# Redesigning a minibinder for a nuclear transport factor 2 family protein

The target is a nuclear transport factor 2 family protein from Gammaproteobacteria.

Target sequence: MTNLDIVKSTYEGKTSEENGKNLKRYITNETQWTEAAGFPYAGTYQGFDEIEKNVFVRLGSEWNGYNFAVEDYVAAGDKVFAYGSYSGTNKATGKFFKARVAHLWILKEGKIISFEQFVDSKTVSDVM

Starting binder sequence: QYYYPFFRKNTKEAEIENIKQNLYGVYQGMKKGSIDAEEGIQEAYEFFKENYSEEMGEIIKELLEEAKKNKFSLDFEELFEELVKKYQ

Modelled complex:
Amino acid sequence: MTNLDIVKSTYEGKTSEENGKNLKRYITNETQWTEAAGFPYAGTYQGFDEIEKNVFVRLGSEWNGYNFAVEDYVAAGDKVFAYGSYSGTNKATGKFFKARVAHLWILKEGKIISFEQFVDSKTVSDVM
Amino acid sequence: QYYYPFFRKNTKEAEIENIKQNLYGVYQGMKKGSIDAEEGIQEAYEFFKENYSEEMGEIIKELLEEAKKNKFSLDFEELFEELVKKYQ
């Protein structure tokens, strides 16, 4: 599998459970996962358990229909860049949002060594 | 329950589920009175138009206007069944 194929498998499965299983397969205990400054879950987390606790569980509990609609990918060497838009509804306010986002994945030997989110954090926080 | 937010809409079923999840919050808020009905309908129209299609935006608007006239008597699952009938 190419680095692009690995990253695609975390977005393009039939269910979010399939995508999450694929992500867990390629994450290591050393993987550095950065949520952008200004995003509600901003910070750098190491390994799948920290990512799940600090990001994924909160996205699931605080939002309805939180989704990343991927537009395209750019792959070069050890890097894969995925870009598109987040959208969803905040559970507490009922407000809708749509925000531009990019994800930078860096891989080594078929494993994800880092992830960085770049996102319109103001648009997300304004609906909270 | 395991949640993973990165989900590309590759099937009609996945699209319908995403529509359902996004409609839920605004409908419940309007029904409970925590969201102003006029504002909620307009925001839903714009959101669904932008994220799906003009046709979807119009369907959502008509559905919520009718729900408002009926004082939000349907529960959400009943409302969503009406949406699915119209989305063909």
């Amino acid at each position: 599998m190419t680095n692009l194929d690995i990253v695609k498998s975390t977005y393009e499965g039939k269910t979010s459970e399939e995508n999450g299983k694929n992500l867990k397969r390629y994450i290591t205990n050393e993987t550095q996962w950065t949520e952008a400054a200004g995003f509600p879950y901003a910070g750098t987390y190491q390994g799948f358990d920290e990512i799940e606790k600090n990001v994924f569980v909160r996205l699931g509990s605080e939002w309805n229909g939180y989704n990343f609609a991927v537009e395209d990918y750019v792959a070069a060497g050890d890097k894969v860049f995925a870009y598109g838009s987040y959208s969803g509804t905040n559970k507490a306010t009922g407000k809708f949002f749509k925000a531009r986002v990019a994800h930078l994945w860096i891989l080594k030997e078929g494993k994800i060594i880092s992830f960085e989110q770049f996102v319109d954090s103001k648009t997300v926080s304004d609906v909270m | 329950q395991y949640y993973y937010p990165f989900f590309r809409k590759n099937t009609k079923e996945a699209e319908i589920e995403n529509i359902k999840q996004n409609l839920y919050g605004v409908y419940q808020g309007m029904k409970k009175g925590s969201i102003d009905a006029e504002e909620g309908i307009q925001e839903a129209y714009e959101f669904f138009k932008e994220n799906y299609s003009e046709e979807m935006g119009e369907i959502i608007k008509e559905l919520l206007e009718e729900a408002k006239k009926n004082k939000f008597s349907l529960d959400f699952e009943e409302l969503f069944e009406e949406l699915v009938k119209k989305y063909q």

Every structure and binding outcome here is a computational prediction, not a measurement.

## Step 1: V26→F and F47→Y

Think of V26→F with F47→Y as a large downgrade to predicted binding. In the starting design, our first baseline, binder V26 (helix 1) and F47 (helix 2) both rest against target F96, and F47 also meets target S87. The variant cannot be placed reliably on the target. Larger side chains may crowd F96, though neither replacement can be blamed individually. The baseline stands.

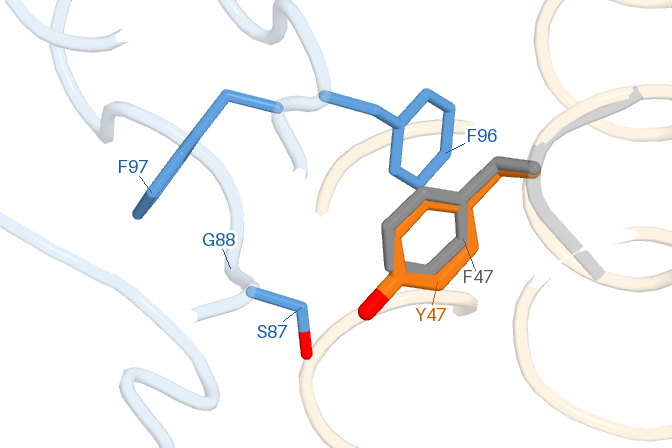
F47→Y near target S87, F96 and F97, with the variant overlaid on the earlier pose, the old side chain gray, the new one orange and target residues blue. The close-ups each come from a single predicted structure, whose polar contacts are dashed; the discussion ignores those that don't recur across predictions.

## Step 2: Y4→H

The Y4→H variant's predicted affinity for the target is roughly maintained. In the binder's N-terminal loop, Y4 hydrogen-bonds to target T10 and also contacts target N19, G20, L23 and F56. Histidine retains only L23 and F56, suggesting that a smaller ring against this hydrophobic pair is enough. The baseline keeps Y4.

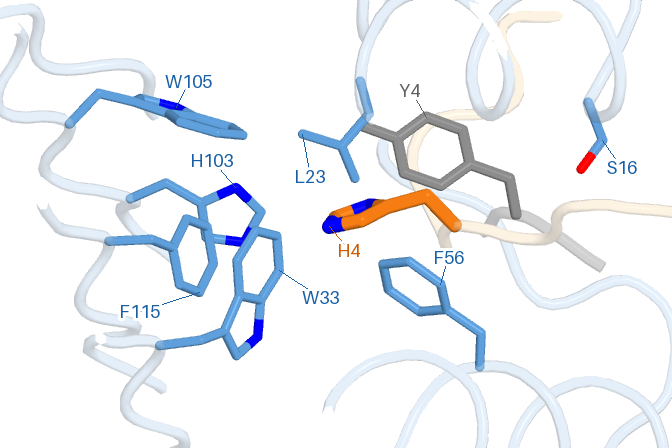
Y4→H among target residues including L23, W33, F56 and H103.

## Step 3: F6→R

If F6→R is made, the binder is expected to bind about equally well. Binder loop residue F6 sits among target aromatics, including Y11, W33, F68 and Y86. Arginine instead forms a salt bridge with target E35, hydrogen-bonds to target Y86 and Q117, and lies along target L59 and Y66. These interactions may offset the lost ring contacts. F6 stays.

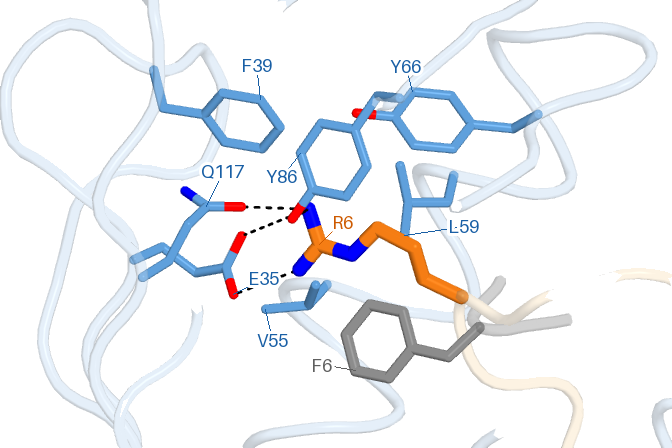
F6→R with target E35, L59, Y66, Y86 and Q117.

## Step 4: R8→I and E43→L

With R8→I and E43→L, affinity is estimated to be far lower than the baseline's. Binder loop residue R8 makes a salt bridge to target E12 and a backbone hydrogen bond to target Y11, while binder E43 (helix 2) only grazes target F96. Both charged side chains become hydrophobic, and no dependable bound arrangement emerges to show which matters. Neither is kept.

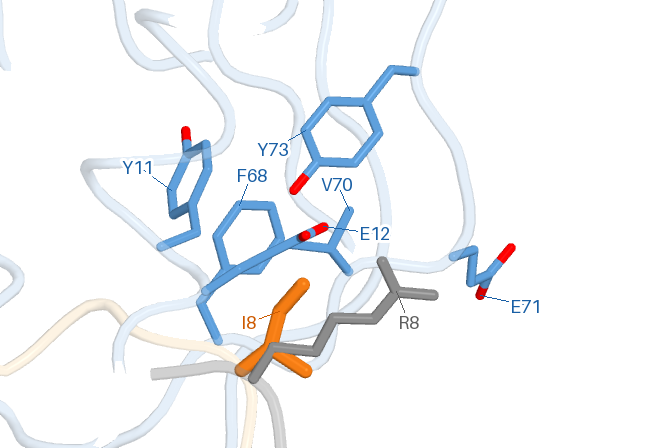
R8→I with target Y11, E12, F68 and V70.

## Step 5: E43→D and A44→E

The predicted effect of E43→D with A44→E on binding is strongly negative. Both sit in binder helix 2, where A44 presses its methyl group against target F96 and E43 hardly reaches that ring. The variant's position on the target is uncertain. A longer, charged side chain at 44 plausibly suits the aromatic surface poorly, but this pair does not isolate it. The baseline is unchanged.

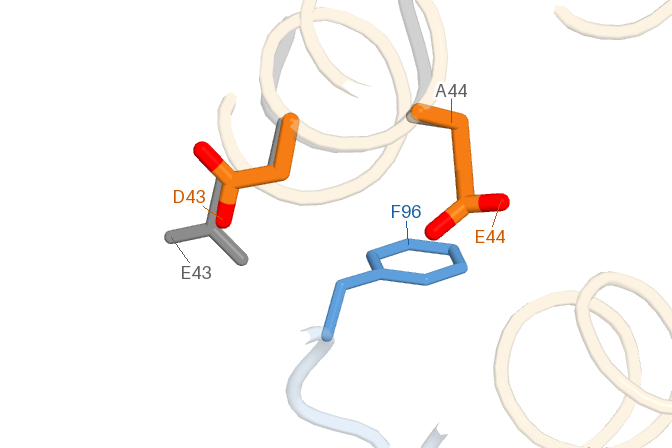
E43→D and A44→E beside target F96, with the variant overlaid on the earlier pose.

## Step 6: G25→T and F47→I

Two replacements are made in the binder: G25→T and F47→I. The computed outcome for binding is a steep decline. Binder G25 (helix 1) just brushes target N64, and binder F47 lies against target S87 and F96. No trustworthy complex is obtained. Threonine may need room that glycine does not, or isoleucine may cover F96 less well than a ring. Both are dropped.

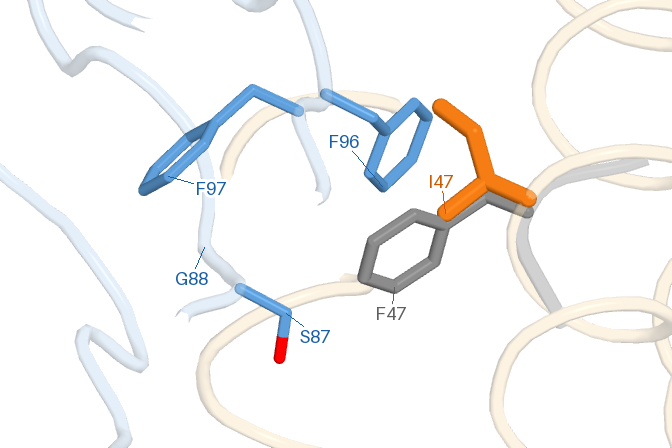
F47→I near target S87, G88, F96 and F97, with the variant overlaid on the earlier pose.

## Step 7: A44→E

Think of A44→E alone as a major downgrade to modelled binding. The small contact between binder A44 and target F96 gives way to a design with no reliable placement. This replacement is therefore enough to produce a loss like that in step 5, probably because it forces bulk and charge against a nonpolar ring. Alanine stays.

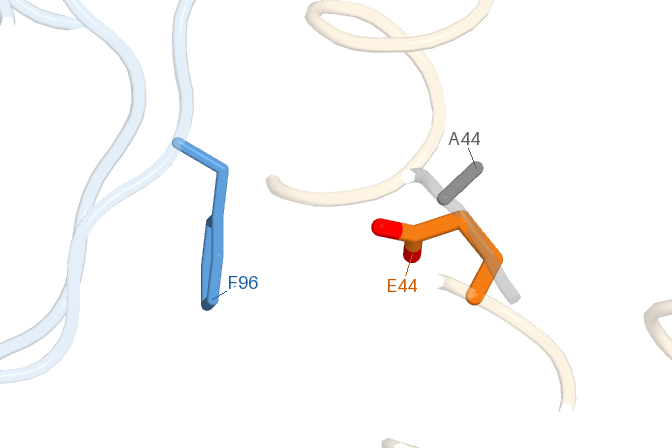
A44→E beside target F96.

## Step 8: Y3→N

The Y3→N variant's computed affinity holds about level. Binder loop residue Y3 touches target L59 and G60 and hydrogen-bonds to the backbone of target Y66. Asparagine keeps only the G60 contact, so the others appear dispensable in this design. With nothing gained, the baseline retains Y3.

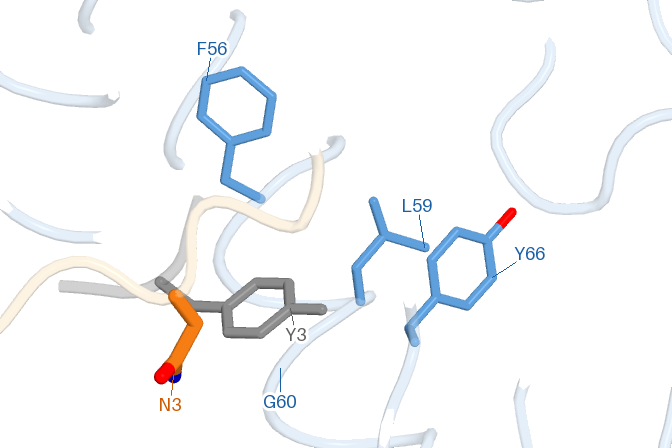
Y3→N with target F56, L59, G60 and Y66.

## Step 9: E43→Y and N51→M

If E43→Y and N51→M are made, the binder is predicted to bind much worse. In binder helix 2, E43 skims target F96 and N51 leans on target K98. The variant has no well-defined docking position, so contacts cannot explain the loss or assign it to one replacement. Neither is carried forward.

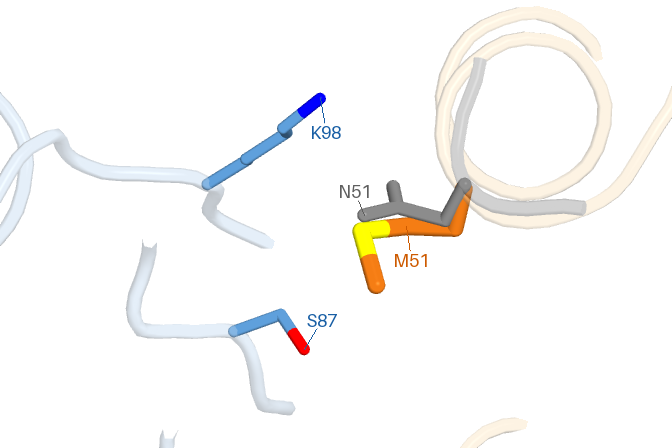
N51→M with target S87 and K98.

## Step 10: R8→S

The R8→S variant's affinity is estimated to be higher than the baseline's. Binder position 8 gives up its salt bridge to target E12 and its backbone bond to target Y11. Serine instead hydrogen-bonds to the backbone of target G13 and K14 and touches target T15, while binder T11 gains contact with target K14. A short hydroxyl side chain may let the two loops fit together more closely than arginine allows. This becomes the baseline.

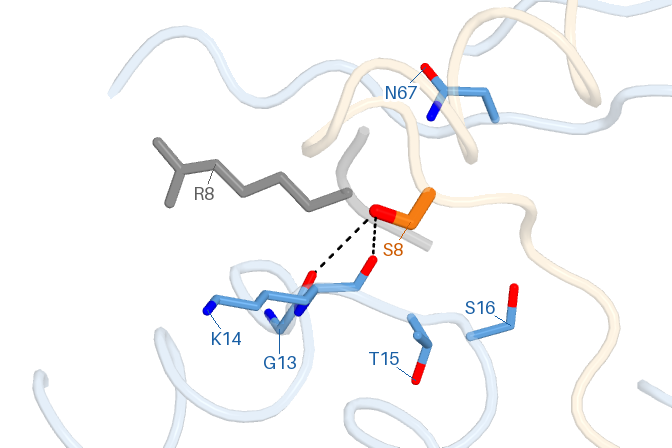
R8→S near target G13, K14 and T15, with the old binder overlaid on the new pose.

## Step 11: N22→M and K32→R

The modelled effect of N22→M with K32→R on binding is positive. In binder helix 1, N22 hydrogen-bonds to target G65 and T89. Methionine loses those side-chain bonds but stretches across target S87, G88 and F96, with its backbone bonded to T89. Binder position 32 has no persistent target contact before or after.

Extra hydrophobic cover for F96 is a plausible cause, though the replacements are not tested separately. The binder also shifts, bringing its F7 against target F68 and H103. Both replacements enter the baseline.

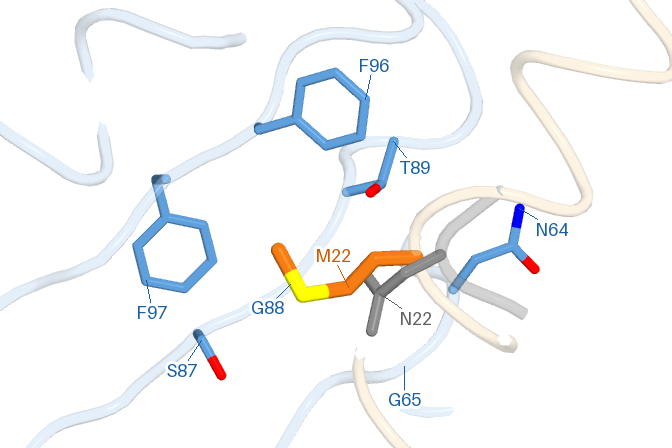
N22→M with target G65, S87, G88, T89 and F96.

## Step 12: P5→T and F47→L

The binder receives P5→T and F47→L. The predicted outcome is a sharp decline in binding. Binder loop residue P5 nestles against target F56 and L59, and binder F47 now spans target F96, F97 and K98. The variant cannot be positioned with any certainty. Losing proline may loosen the loop, and leucine may be a poor substitute for the flat ring. Both are discarded.

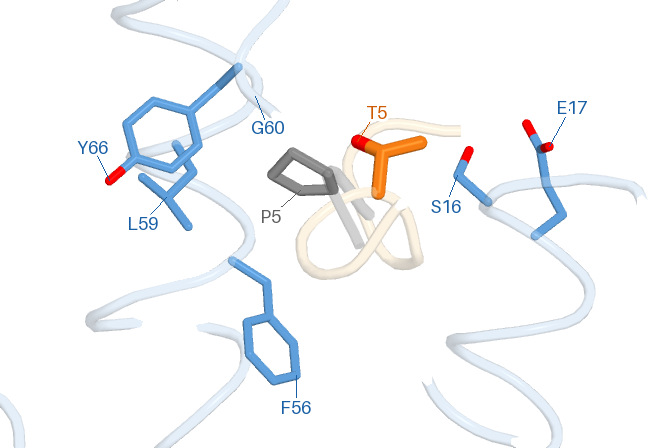
P5→T with target F56, L59, G60 and Y66.

## Step 13: F7→Q and E78→K

Think of F7→Q with E78→K as an upgrade to predicted binding. Binder loop residue F7 contacts target Y11, F68 and H103. Glutamine instead hydrogen-bonds to the backbone of target G13 and K14 and lies along target T15 and S16, a polar stretch that plausibly suits an amide. Binder Y2 also gains contacts with target K21, K24 and F48, while binder S8 loses its bonds to target N67.

Binder position 78 (helix 4) makes no lasting target contact in either form, but a contribution from its charge reversal cannot be excluded. Both replacements join the baseline.

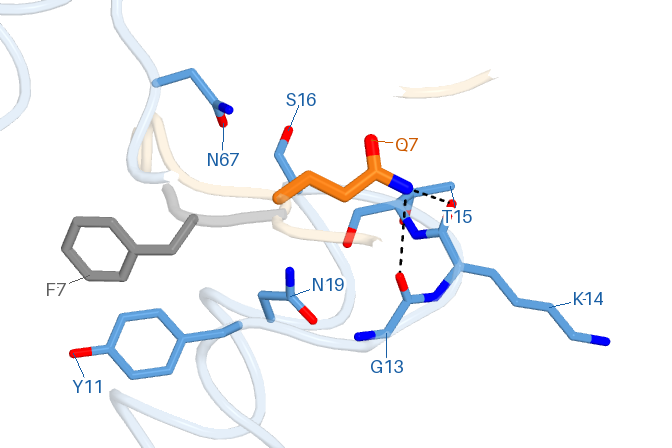
F7→Q with target Y11, G13, K14, T15 and S16.

## Step 14: K9→L and Q21→E

With K9→L and Q21→E, the variant's predicted affinity decreases greatly. Binder loop residue K9 only brushes target G13 and K14, whereas leucine settles against target N67. Binder Q21 (helix 1) rests on target G65, a contact that glutamate nearly loses. The weaker contact or the binder's more negative charge may be responsible, but the contacts do not clearly account for so large a loss. The baseline stands.

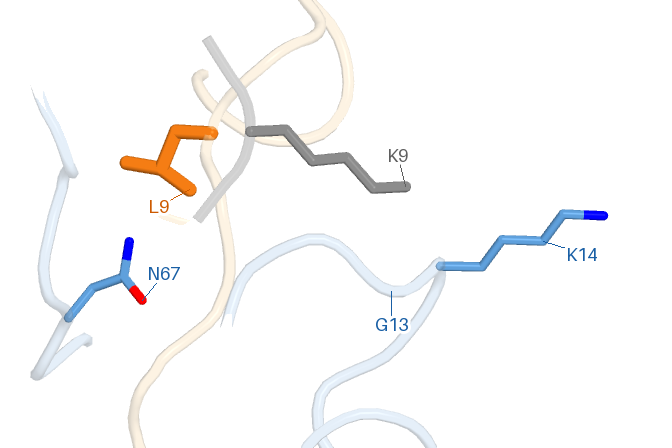
K9→L with target G13, K14 and N67.

## Step 15: Y2→E and Q7→N

If Y2→E and Q7→N are made, the binder is expected to bind worse. Binder loop residue Y2 lies across target G20, K21, K24 and F48; glutamate loses these contacts and sits near the like-charged target E17. At binder position 7, the shorter asparagine still touches target S16 but no longer bonds to target G13 and K14. Repulsion, lost packing and reduced reach could all contribute. Neither replacement is kept.

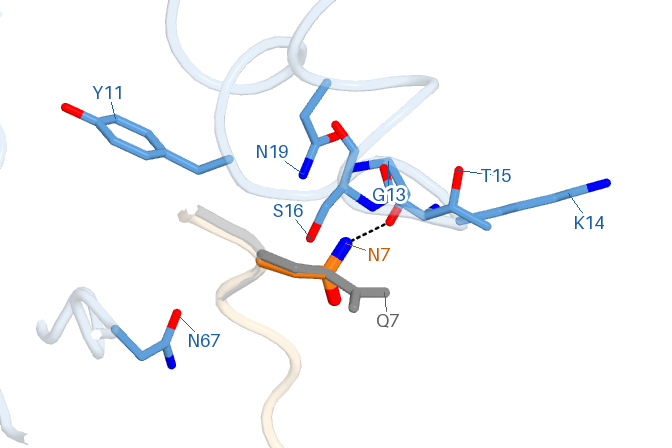
Q7→N with target G13, K14, S16 and N67.

## Step 16: Q21→E and I35→L

With Q21→E and I35→L, affinity is estimated to be far below the baseline's. Binder E21 keeps the contact with target G65, and binder loop residue L35 adds one with target G94, so the local contacts do not explain the result. Farther away, binder S8 loses its hydrogen bonds to the backbone of target F68 and V70. Q21→E is shared with step 14, which makes it a suspect without isolating it. The baseline is retained.

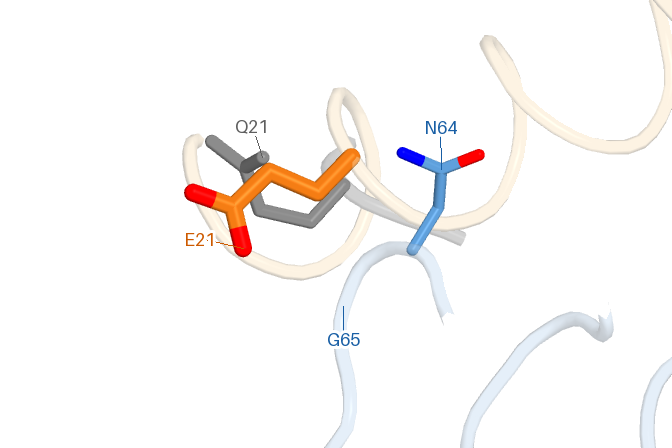
Q21→E with target N64 and G65.

## Step 17: N10→A

The computed effect of N10→A on binding is strongly negative. Binder loop residue N10 hydrogen-bonds to the backbone of target V70, which alanine's methyl group cannot do. Binder Y3 also loses contact with target E52 and F56, and binder F6 with target Y66. The asparagine may therefore hold much of the loop in place. N10 stays.

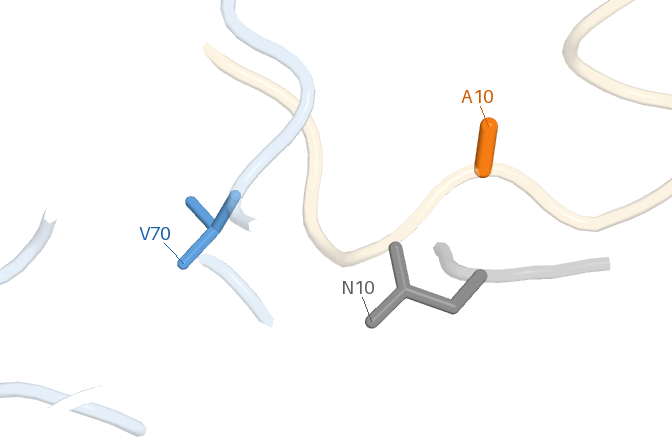
N10→A beside target V70.

## Step 18: L23→A and L74→V

Two leucines are shortened: L23→A and L74→V. The modelled outcome for binding is a decline. Binder L23 (helix 1) reaches target F96, while alanine falls short. Binder loop position 74 has no consistent target contact either way. Reduced cover of F96 is the more direct explanation, although valine could affect the binder's own packing. Neither is adopted.

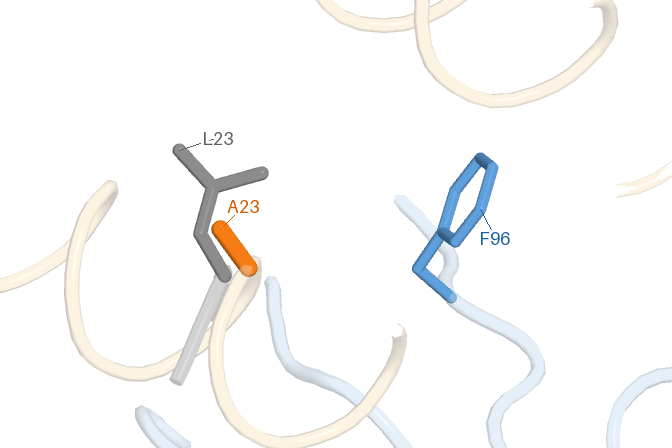
L23→A beside target F96.

## The final design

The best design is the baseline from step 13, carrying R8→S, N22→M, K32→R, F7→Q and E78→K. It is predicted to bind far better than the starting design, and its interface is modelled with confidence.

Final binder sequence: QYYYPFQSKNTKEAEIENIKQMLYGVYQGMKRGSIDAEEGIQEAYEFFKENYSEEMGEIIKELLEEAKKNKFSLDFEKLFEELVKKYQ

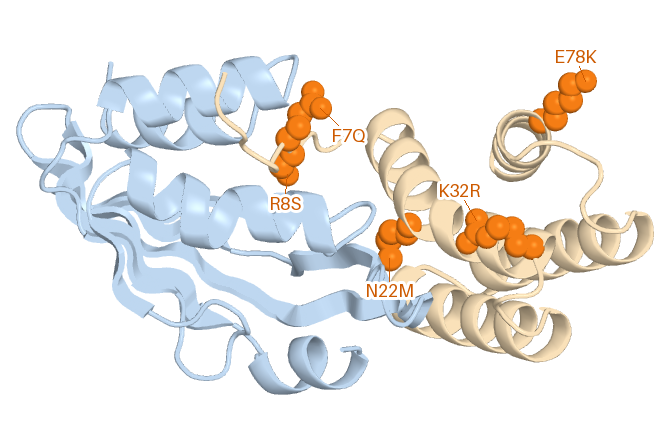
The final complex, with the target pale blue, the binder pale orange and the side chains that differ from the start as orange spheres.

## What this target wants from a binder

The predictions favor a close-fitting hydrophobic cradle around target F96, formed by binder M22, L23, V26, A44, F47 and F48. They support a small nonpolar residue at 44, where glutamate alone causes a large predicted loss. Methionine at 22, leucine at 23, valine at 26 and phenylalanine at 47 also look preferable, although that evidence comes from paired replacements.

In the binder's N-terminal loop, the predictions favor neutral polar side chains that bond to the target's backbone. In the final design, binder Q7 reaches target G13 and K14, S8 reaches target F68 and V70, and N10 reaches target V70. Single replacements support S8 over arginine, despite the lost salt bridge, and N10 over alanine. Support for Q7 comes only from pairs.

Binder residues 2 to 6 lay rings against target residues including L23, F48, F56 and Y86. In the starting design, positions 3, 4 and 6 each tolerate a more polar substitute without predicted gain, while Y2 and P5 are safer left in place. Finally, the predictions argue against glutamate at binder position 44 and, more tentatively, at 21 beside target G65 and at 2 near target E17.